Antibody Fv design against the phage head-tail adaptor from Corynebacterium

Target, phage head-tail adaptor (possibly one domain of the full protein): MIFTERITILRARIVDGEYGGKEEDWTNPVEIPVTFPVSVQPVGSEETESAASHQVSDKWRVFSEPPNLIEELRPTDRVRVDTWGGIELDVAARPLHWRTEFLAHTECDLEVIRGARRN

Starting antibody Fv, heavy chain (HC) and light chain (LC), each numbered sequentially from its first residue: VH: QVQLQESGGGLVQPRGSLKLSCAASGFTFSDYEMNWVRQAPGKGLEWVARIFDKKFGYATYYADSVRDRFTISRDDSQSMLYLQMNNLKTEDTGIYYCVRQNKYGGFDYWGQGTTLTVSS VL: DIQLTQSPSSLAVSAGEKVTMNCKSSQNGPLALIVLLLTAWYRQKPGQSPKLLIYWLSNRYSGVPDRFTGSGSGTDFTLTISSVQAEDLAVYYCKQSFRNYTFGGGTKLEIK

A model of the two together, with the target as the first chain:
Amino acid sequence: MIFTERITILRARIVDGEYGGKEEDWTNPVEIPVTFPVSVQPVGSEETESAASHQVSDKWRVFSEPPNLIEELRPTDRVRVDTWGGIELDVAARPLHWRTEFLAHTECDLEVIRGARRN
Amino acid sequence: QVQLQESGGGLVQPRGSLKLSCAASGFTFSDYEMNWVRQAPGKGLEWVARIFDKKFGYATYYADSVRDRFTISRDDSQSMLYLQMNNLKTEDTGIYYCVRQNKYGGFDYWGQGTTLTVSS
Amino acid sequence: DIQLTQSPSSLAVSAGEKVTMNCKSSQNGPLALIVLLLTAWYRQKPGQSPKLLIYWLSNRYSGVPDRFTGSGSGTDFTLTISSVQAEDLAVYYCKQSFRNYTFGGGTKLEIK
């Protein structure tokens, strides 16, 4: 696995909502650059061989280059892939931090954002 | 006002070397990724090289046609982009554009270009 | 490298007509969607540097008139000009922004 991609964590700002609660504001998100390389891979493998199920993927997984952990990453964040023309992906599941003796790294599922792009 | 001004083009023999420069103004240069794009006479556009800003350690990426011959670099204190070109080939002939990349991956500002001619 | 094939290579139309030009990516399989979403279009008027029109498949860059529309599916994507104007005389290039950026060969638009 080669680690050549660069990503930025995008995090909504928290603003006061109309009903006294807190709301996410995506109009100018906090940007947290990940300073080490990562690998972003398509997730399309099923347990069976199915060419149709693997031909187009909207699901991805990011792997940090060992021994780095993406500790700042939260389940509610988005990830911008700066090496891919700045495309934004949703964090699709809780990040998994593997704190193994020799190969510490983060794995996190990402998903292509469907529909109209938010500004 | 965003401006990008290339310089350093000229006539060079095959296997020669040349360094292009690009002076940037009207924006915070250190916040932007920068690119070189070239265009052979009467032909289409070809991306050449990309350099990230400081937050990604100035990581560089190259087209296969120029890898190991060209080196992109930048000087944020002087708002300058550079392209060192070695072992030049006749196929490298063309107009070289200095290009700013926005955070959406768009090449939103281009210089006027500087011409490189590689000929015997 | 991902190759982009543009068609037609040239065309001529009258002002006010609708124009569609095509770009086809060589990238099939699981990466096809991401390549499609990372497509862009540039316009180069005679004697000028290219200008960004469309990024991320369908988003108009600031100041680009709404007669320019980007769209696509699978490996095929298009630029449509709904009512061509005289200033649209140019060569149009598609670009993919996934890996090792590549441009299409261009479509030359002439106004009769």

The binding labels on this page rest on interface scores calculated from predicted structures; neither the structures nor the outcomes were measured.

1. The first design carried HC Phe56→Asp/LC Tyr101→Ser. It underperformed the starting antibody in silico by a wide margin, so the start remained the working design. HC Phe56, in CDR-H2, had packed against target Arg6, Ile7, Pro33 and Asp82. LC Tyr101, in CDR-L3, had no steady contact with the target. The model could not place either new side chain with confidence. A likely reason is that Asp56 gave up a large aromatic surface and brought a negative charge towards target Asp82, though the pair was not separated.

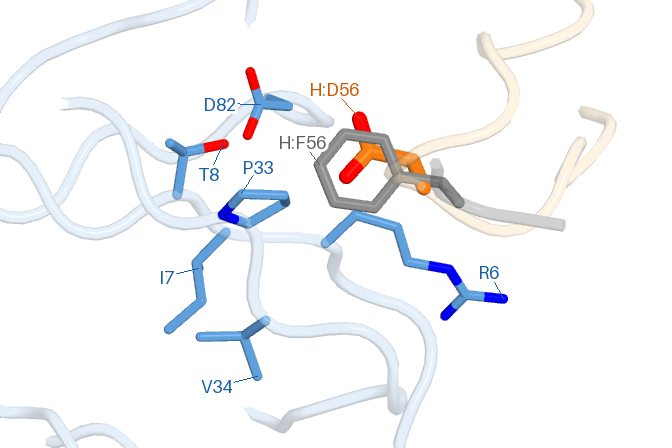
HC Phe56→Asp, with the old side chain in gray, the new one in orange and target residues, including Arg6, Ile7, Pro33 and Asp82, in blue; the variant is laid onto the earlier design's pose. Throughout, dashed lines are the polar contacts of just the one model drawn; a bond that most other predictions lack is treated as absent in the text.

2. The next design made a single change, LC Leu33→Met in CDR-L1. It was predicted to be neutral and was not carried forward. Leu33 had packed on target Val56 and Asp58, whereas Met33 made only slight contact with target Arg114. Nearby, LC Leu37 also lost its packing on target Ile87. Both side chains are hydrophobic and similar in size, which may be why the calculation hardly distinguished them. The contacts that disappeared seem to have counted for little.

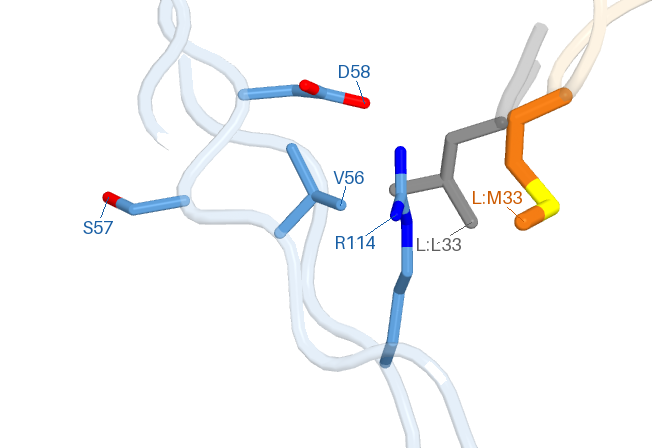
LC Leu33→Met, shown with target Val56, Ser57, Asp58 and Arg114.

3. LC Leu31→Tyr/LC Asn59→Gly came next. This design was a better predicted binder than the start and became the working design. Leu31, in CDR-L1, had packed on target Pro42 and Trp60; Tyr31 kept both contacts and added target Trp84. Asn59, in CDR-L2, had only brushed target Arg117, and Gly59 made no steady contact. The broader aromatic surface of Tyr probably suited the two tryptophans, but the pair was tested together, so a contribution from Gly59 cannot be excluded.

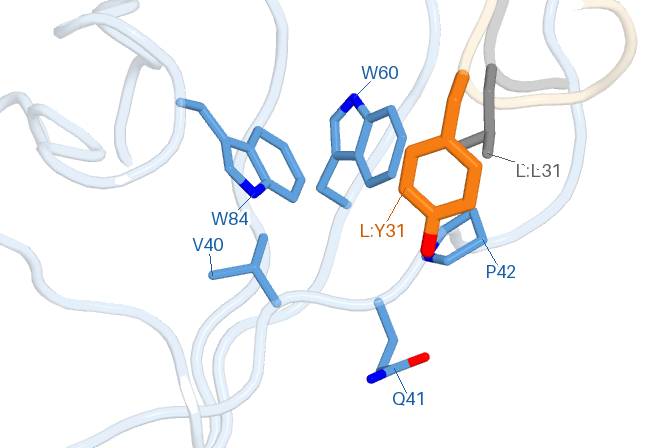
LC Leu31→Tyr, shown with target Val40, Gln41, Pro42, Trp60 and Trp84.

4. The design with LC Pro30→Ala/LC Gly59→Asn followed, the second change restoring the starting residue. The calculation put it level with the working design, which stayed in place. Pro30, in CDR-L1, packed on target Pro42, and the smaller Ala30 did the same. Position 59, in CDR-L2, had no steady target contact with either residue. The preserved contact with Pro42 fits the neutral prediction.

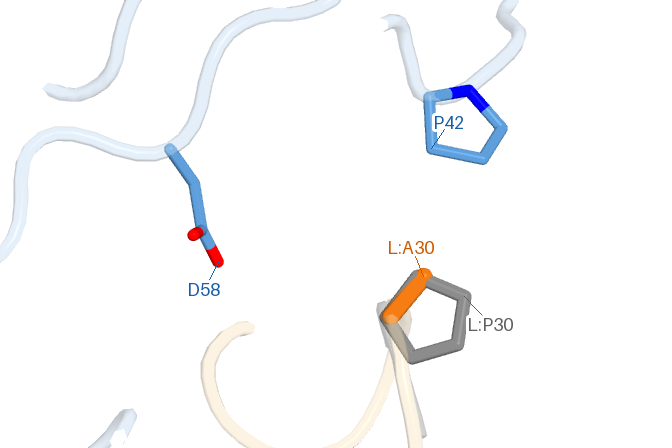
LC Pro30→Ala, shown with target Pro42 and Asp58.

5. LC Tyr31→Leu/LC Arg99→Gln was then tried, returning position 31 to its original residue. It was a poorer predicted binder, and both changes were dropped. Tyr31 had packed on target Pro42, Trp60 and Trp84. Arg99, in CDR-L3, had formed a salt bridge with target Glu5 and a backbone-to-backbone hydrogen bond with target Thr83. Neither replacement was placed confidently. Leu31 lacks the aromatic ring and Gln99 lacks the positive charge, so either loss, or both, could underlie the result.

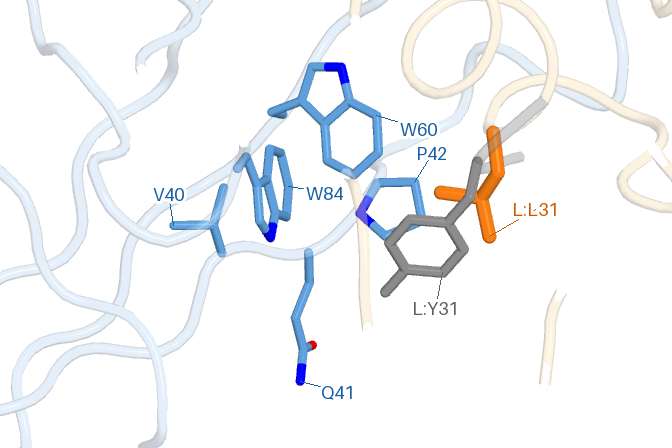
LC Tyr31→Leu, shown with target Val40, Gln41, Pro42, Trp60 and Trp84.

6. Two acidic residues entered the heavy chain in HC Phe52→Glu/HC Lys103→Glu. The design was predicted to be neutral, and the working design did not change. Phe52, in CDR-H2, had packed on target Arg6, Asp82 and Thr83; Glu52 instead formed a salt bridge with Arg6. Lys103, in CDR-H3, had paired with target Glu31 while lying close to the like-charged Arg80. Glu103 made only slight contacts, with Arg80, Gly85 and Gly86. Hydrogen bonds from HC Arg50 and HC Tyr61 to the target backbone also disappeared. The new salt bridge may have offset some of these losses.

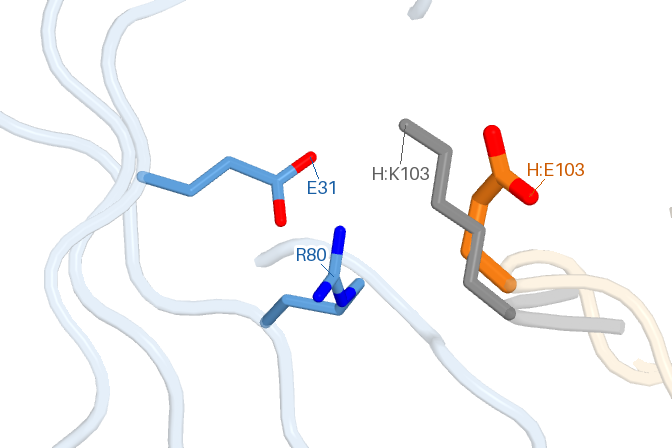
HC Lys103→Glu, shown with target Glu31 and Arg80.

7. LC Ser97→Asn, a single change in CDR-L3, was tested next. In silico it performed about the same as the working design and was not adopted. Ser97 had met target Gly85 through a backbone-to-backbone hydrogen bond, and Asn97 kept it. Since that bond does not involve the side chain, exchanging one small polar residue for another plausibly made little difference.

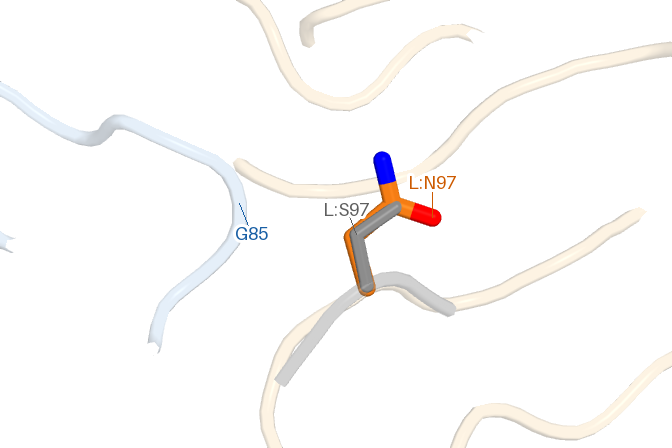
LC Ser97→Asn, shown with target Gly85.

8. LC Phe98→Leu/LC Arg99→Thr altered two neighbors in CDR-L3. The calculation favored this design, which became the working design. Leu98 still packed on target Trp84, as Phe98 had. Arg99 gave up its salt bridge with target Glu5, but Thr99 formed hydrogen bonds to Glu5 and Trp84 and kept the backbone pairing with target Thr83. Elsewhere, HC Arg50 gained a hydrogen bond to the backbone of Thr83, and LC Tyr31 one to the backbone of target Val40. Thr is small and polar, and its hydrogen bonds may have made up for the lost charge; the two changes were not separated.

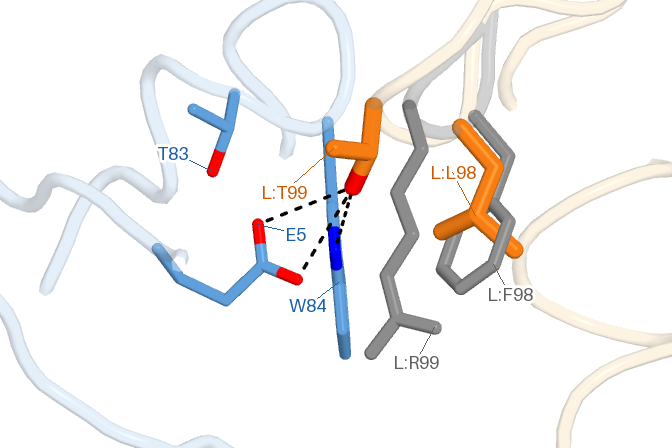
LC Phe98→Leu and LC Arg99→Thr, shown with target Glu5, Thr83 and Trp84.

9. HC Phe56→Asn/HC Tyr104→Thr returned to the heavy chain. This design was predicted to be deleterious, and the working design was kept. Phe56 had made a backbone hydrogen bond to target Arg6 and packed on Arg6, Ile7, Pro33 and Asp82. Asn56 retained the hydrogen bond but none of the packing. At position 104, in CDR-H3, both Tyr and Thr touched target Gly85 only lightly. The small, polar Asn probably could not replace the hydrophobic surface of Phe, although Thr104 may also have contributed.

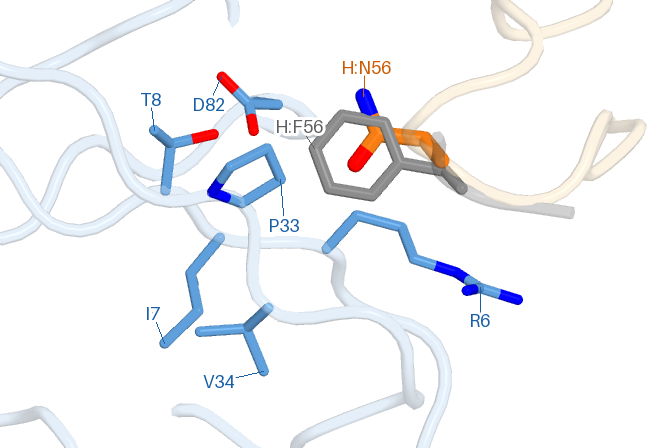
HC Phe56→Asn, shown with target residues including Arg6, Ile7, Pro33 and Asp82.

10. HC Gly57→Asp, in CDR-H2, was made alone. It outperformed the working design in silico and replaced it. Neither Gly57 nor Asp57 had a steady contact with the target, and no contact elsewhere was seen to change. The contacts therefore do not explain the improvement, but as the only change, Asp57 can be credited with it.

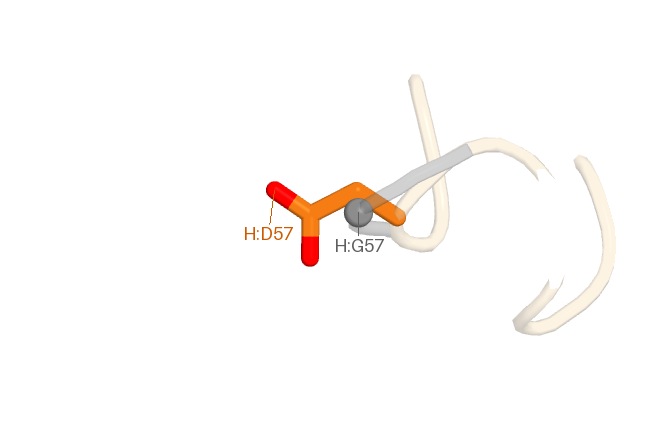
HC Gly57→Asp, with no target residue close enough to be drawn.

11. Two adjacent CDR-H3 residues changed in HC Lys103→Tyr/HC Tyr104→Asp. The design was disfavored by the calculation and set aside. Lys103 had by now only grazed target Gly85 and Gly86, while Tyr103 formed a backbone-to-backbone hydrogen bond with Gly86. Tyr104 had lightly touched target Gly85 and Asn119; Asp104 reached only Gly85. The exchange of a large aromatic residue for a small charged one may have cost more than the new bond gained, but the pair leaves this open.

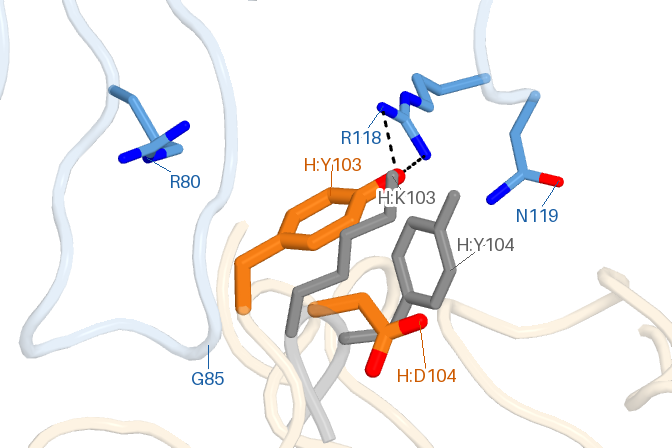
HC Lys103→Tyr and HC Tyr104→Asp, shown with target Arg80, Gly85, Arg118 and Asn119.

12. HC Phe56→Leu/HC Lys103→Tyr was next. It was predicted to be beneficial and became the working design. Leu56 packed on target Asp82 and made a backbone hydrogen bond to Arg6, but lost the packing on Arg6, Ile7 and Pro33. Tyr103 packed on target Arg118, where Lys103 had touched only glycines. HC Ala59 now packed on Arg6, HC Tyr104 on target Ala116 and LC Thr99 on target Glu5. LC Trp56 lost its hydrogen bond to the backbone of Gly85. An aromatic residue should sit beside Arg118 more comfortably than a like-charged Lys, which may have helped; Leu56's own share is unknown.

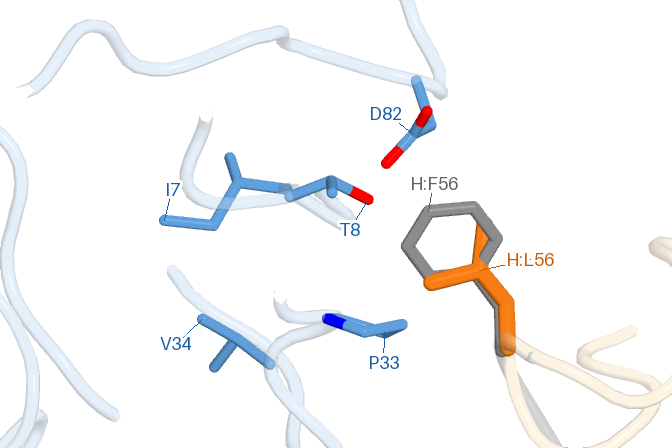
HC Phe56→Leu, shown with target Ile7, Thr8, Pro33, Val34 and Asp82; the old binder is laid onto the new pose.

13. The following design combined HC Tyr104→Asp/LC Thr99→Gln. It was predicted to destabilize the complex strongly, and neither change was kept. Tyr104 had packed on target Gly115 and Ala116 and hydrogen-bonded to the backbone of Ala116 and, backbone to backbone, with Gly85. Asp104 only skimmed Gly85. Thr99 had bonded to target Glu5 and Thr83, while Gln99 made only slight contacts around them. The loss of Tyr104's aromatic surface is a plausible cause, but Gln99 lost contacts too.

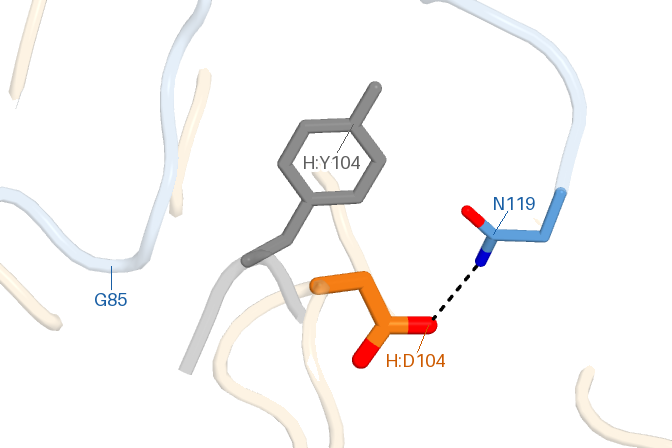
HC Tyr104→Asp, shown with target Gly85 and Asn119; the old binder is laid onto the new pose.

14. HC Tyr32→Ser/LC Gly29→Tyr changed CDR-H1 and CDR-L1. The design was a poorer predicted binder, and the working design stood. HC position 32 had no steady target contact before or after. LC Gly29 had none either, and Tyr29 came only lightly against target Glu46, Glu47 and Ser57. These contacts do not account for the drop, nor do they show which change caused it.

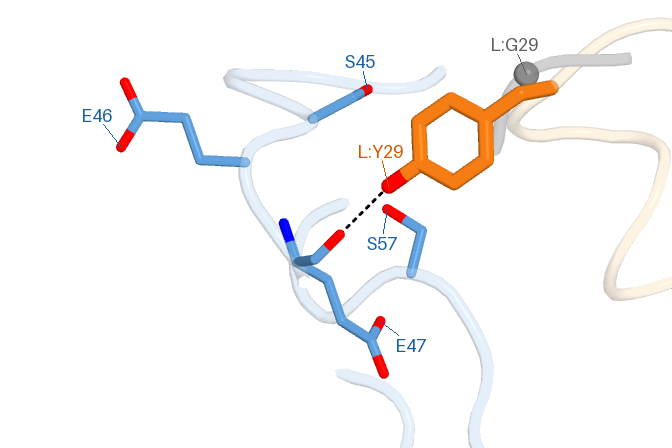
LC Gly29→Tyr, shown with target Ser45, Glu46, Glu47 and Ser57.

15. HC Phe52→Tyr/HC Tyr103→Gln was tried next. It fell far below the working design in silico and was rejected. Tyr52 kept the packing of Phe52 on target Asp82 and Thr83 and added a hydrogen bond to the backbone of Asp82. Gln103, by contrast, lost the packing on target Arg118 and only grazed Gly85, while HC Tyr104 lost its packing on Ala116. The missing aromatic ring at position 103 is the likelier reason, though Tyr52 is not cleared.

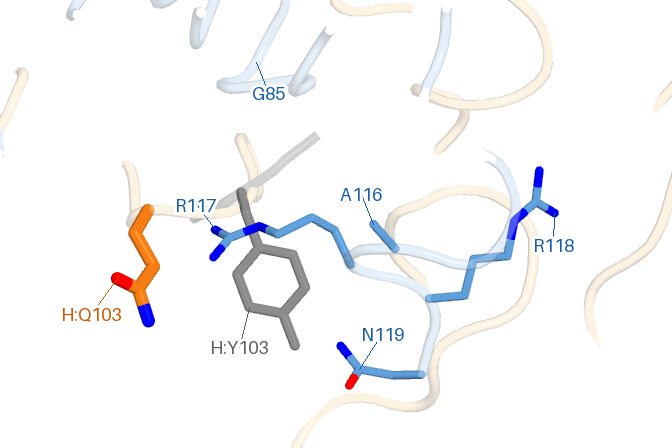
HC Tyr103→Gln, shown with target Gly85, Ala116, Arg117, Arg118 and Asn119.

16. LC Pro30→Ala/LC Gly59→Asn, a pair already seen in an earlier background, was repeated in the current one. It was again predicted to be neutral and was not adopted. Pro30 now packed on target Pro42, Ser45 and Trp60, and Ala30 kept only Pro42. Position 59 still had no steady target contact. LC Leu37 and LC Leu38 gained packing on Ile87 and Gly85, while HC Tyr104 lost Ala116. These small gains and losses may have balanced.

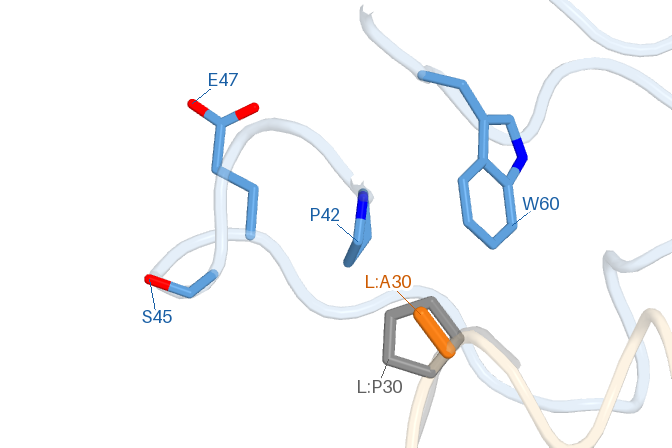
LC Pro30→Ala, shown with target Pro42, Ser45, Glu47 and Trp60.

The best design overall was therefore the one that introduced HC Phe56→Leu/HC Lys103→Tyr. It also carried HC Gly57→Asp and LC Leu31→Tyr, Asn59→Gly, Phe98→Leu and Arg99→Thr. It was a far better predicted binder than the start, with moderate confidence in its modelled interface.

Final antibody Fv, HC and LC: VH: QVQLQESGGGLVQPRGSLKLSCAASGFTFSDYEMNWVRQAPGKGLEWVARIFDKKLDYATYYADSVRDRFTISRDDSQSMLYLQMNNLKTEDTGIYYCVRQNYYGGFDYWGQGTTLTVSS VL: DIQLTQSPSSLAVSAGEKVTMNCKSSQNGPYALIVLLLTAWYRQKPGQSPKLLIYWLSGRYSGVPDRFTGSGSGTDFTLTISSVQAEDLAVYYCKQSLTNYTFGGGTKLEIK

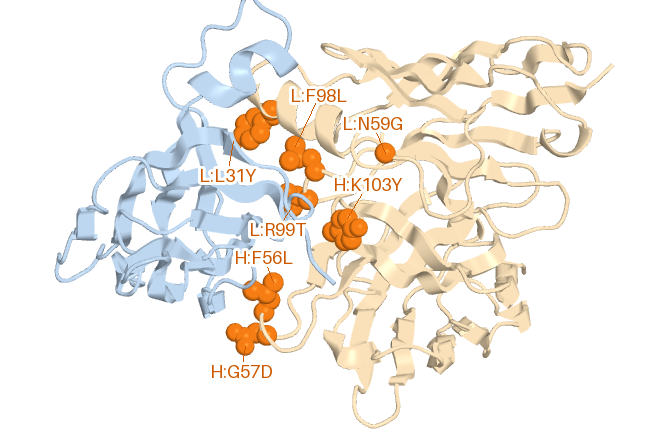
The whole final complex, with the target in pale blue, the binder in pale orange and the side chains that differ from the start as orange spheres.

What this target wants from a binder

The predictions favor aromatic and hydrophobic light-chain residues against target Pro42, Trp60 and Trp84. Tyr suited LC position 31 better than Leu in both pairs that tested it, and Leu served at 98. At LC position 99, beside target Glu5, Thr is the favored choice; Gln appeared only in losing pairs. LC positions 30, 33 and 97 tolerated conservative swaps.

On the heavy chain, position 56 calls for a hydrophobic residue, Phe or Leu, near target Arg6 and Asp82; Asp and Asn both came in losing pairs. Tyr is favored at 104, near target Gly85 and Ala116, since every design that replaced it did worse, always alongside another change. Tyr at 103 can pack on target Arg118, and its benefit appeared with Tyr104 in place. Phe52 is a sound default, as neither Glu nor Tyr there brought a predicted gain.

Small polar or acidic replacements for the contacting residues at HC 56 and 104 are best avoided. Acidity is not harmful everywhere, however: Asp57 alone was predicted to help, for reasons the contacts do not reveal.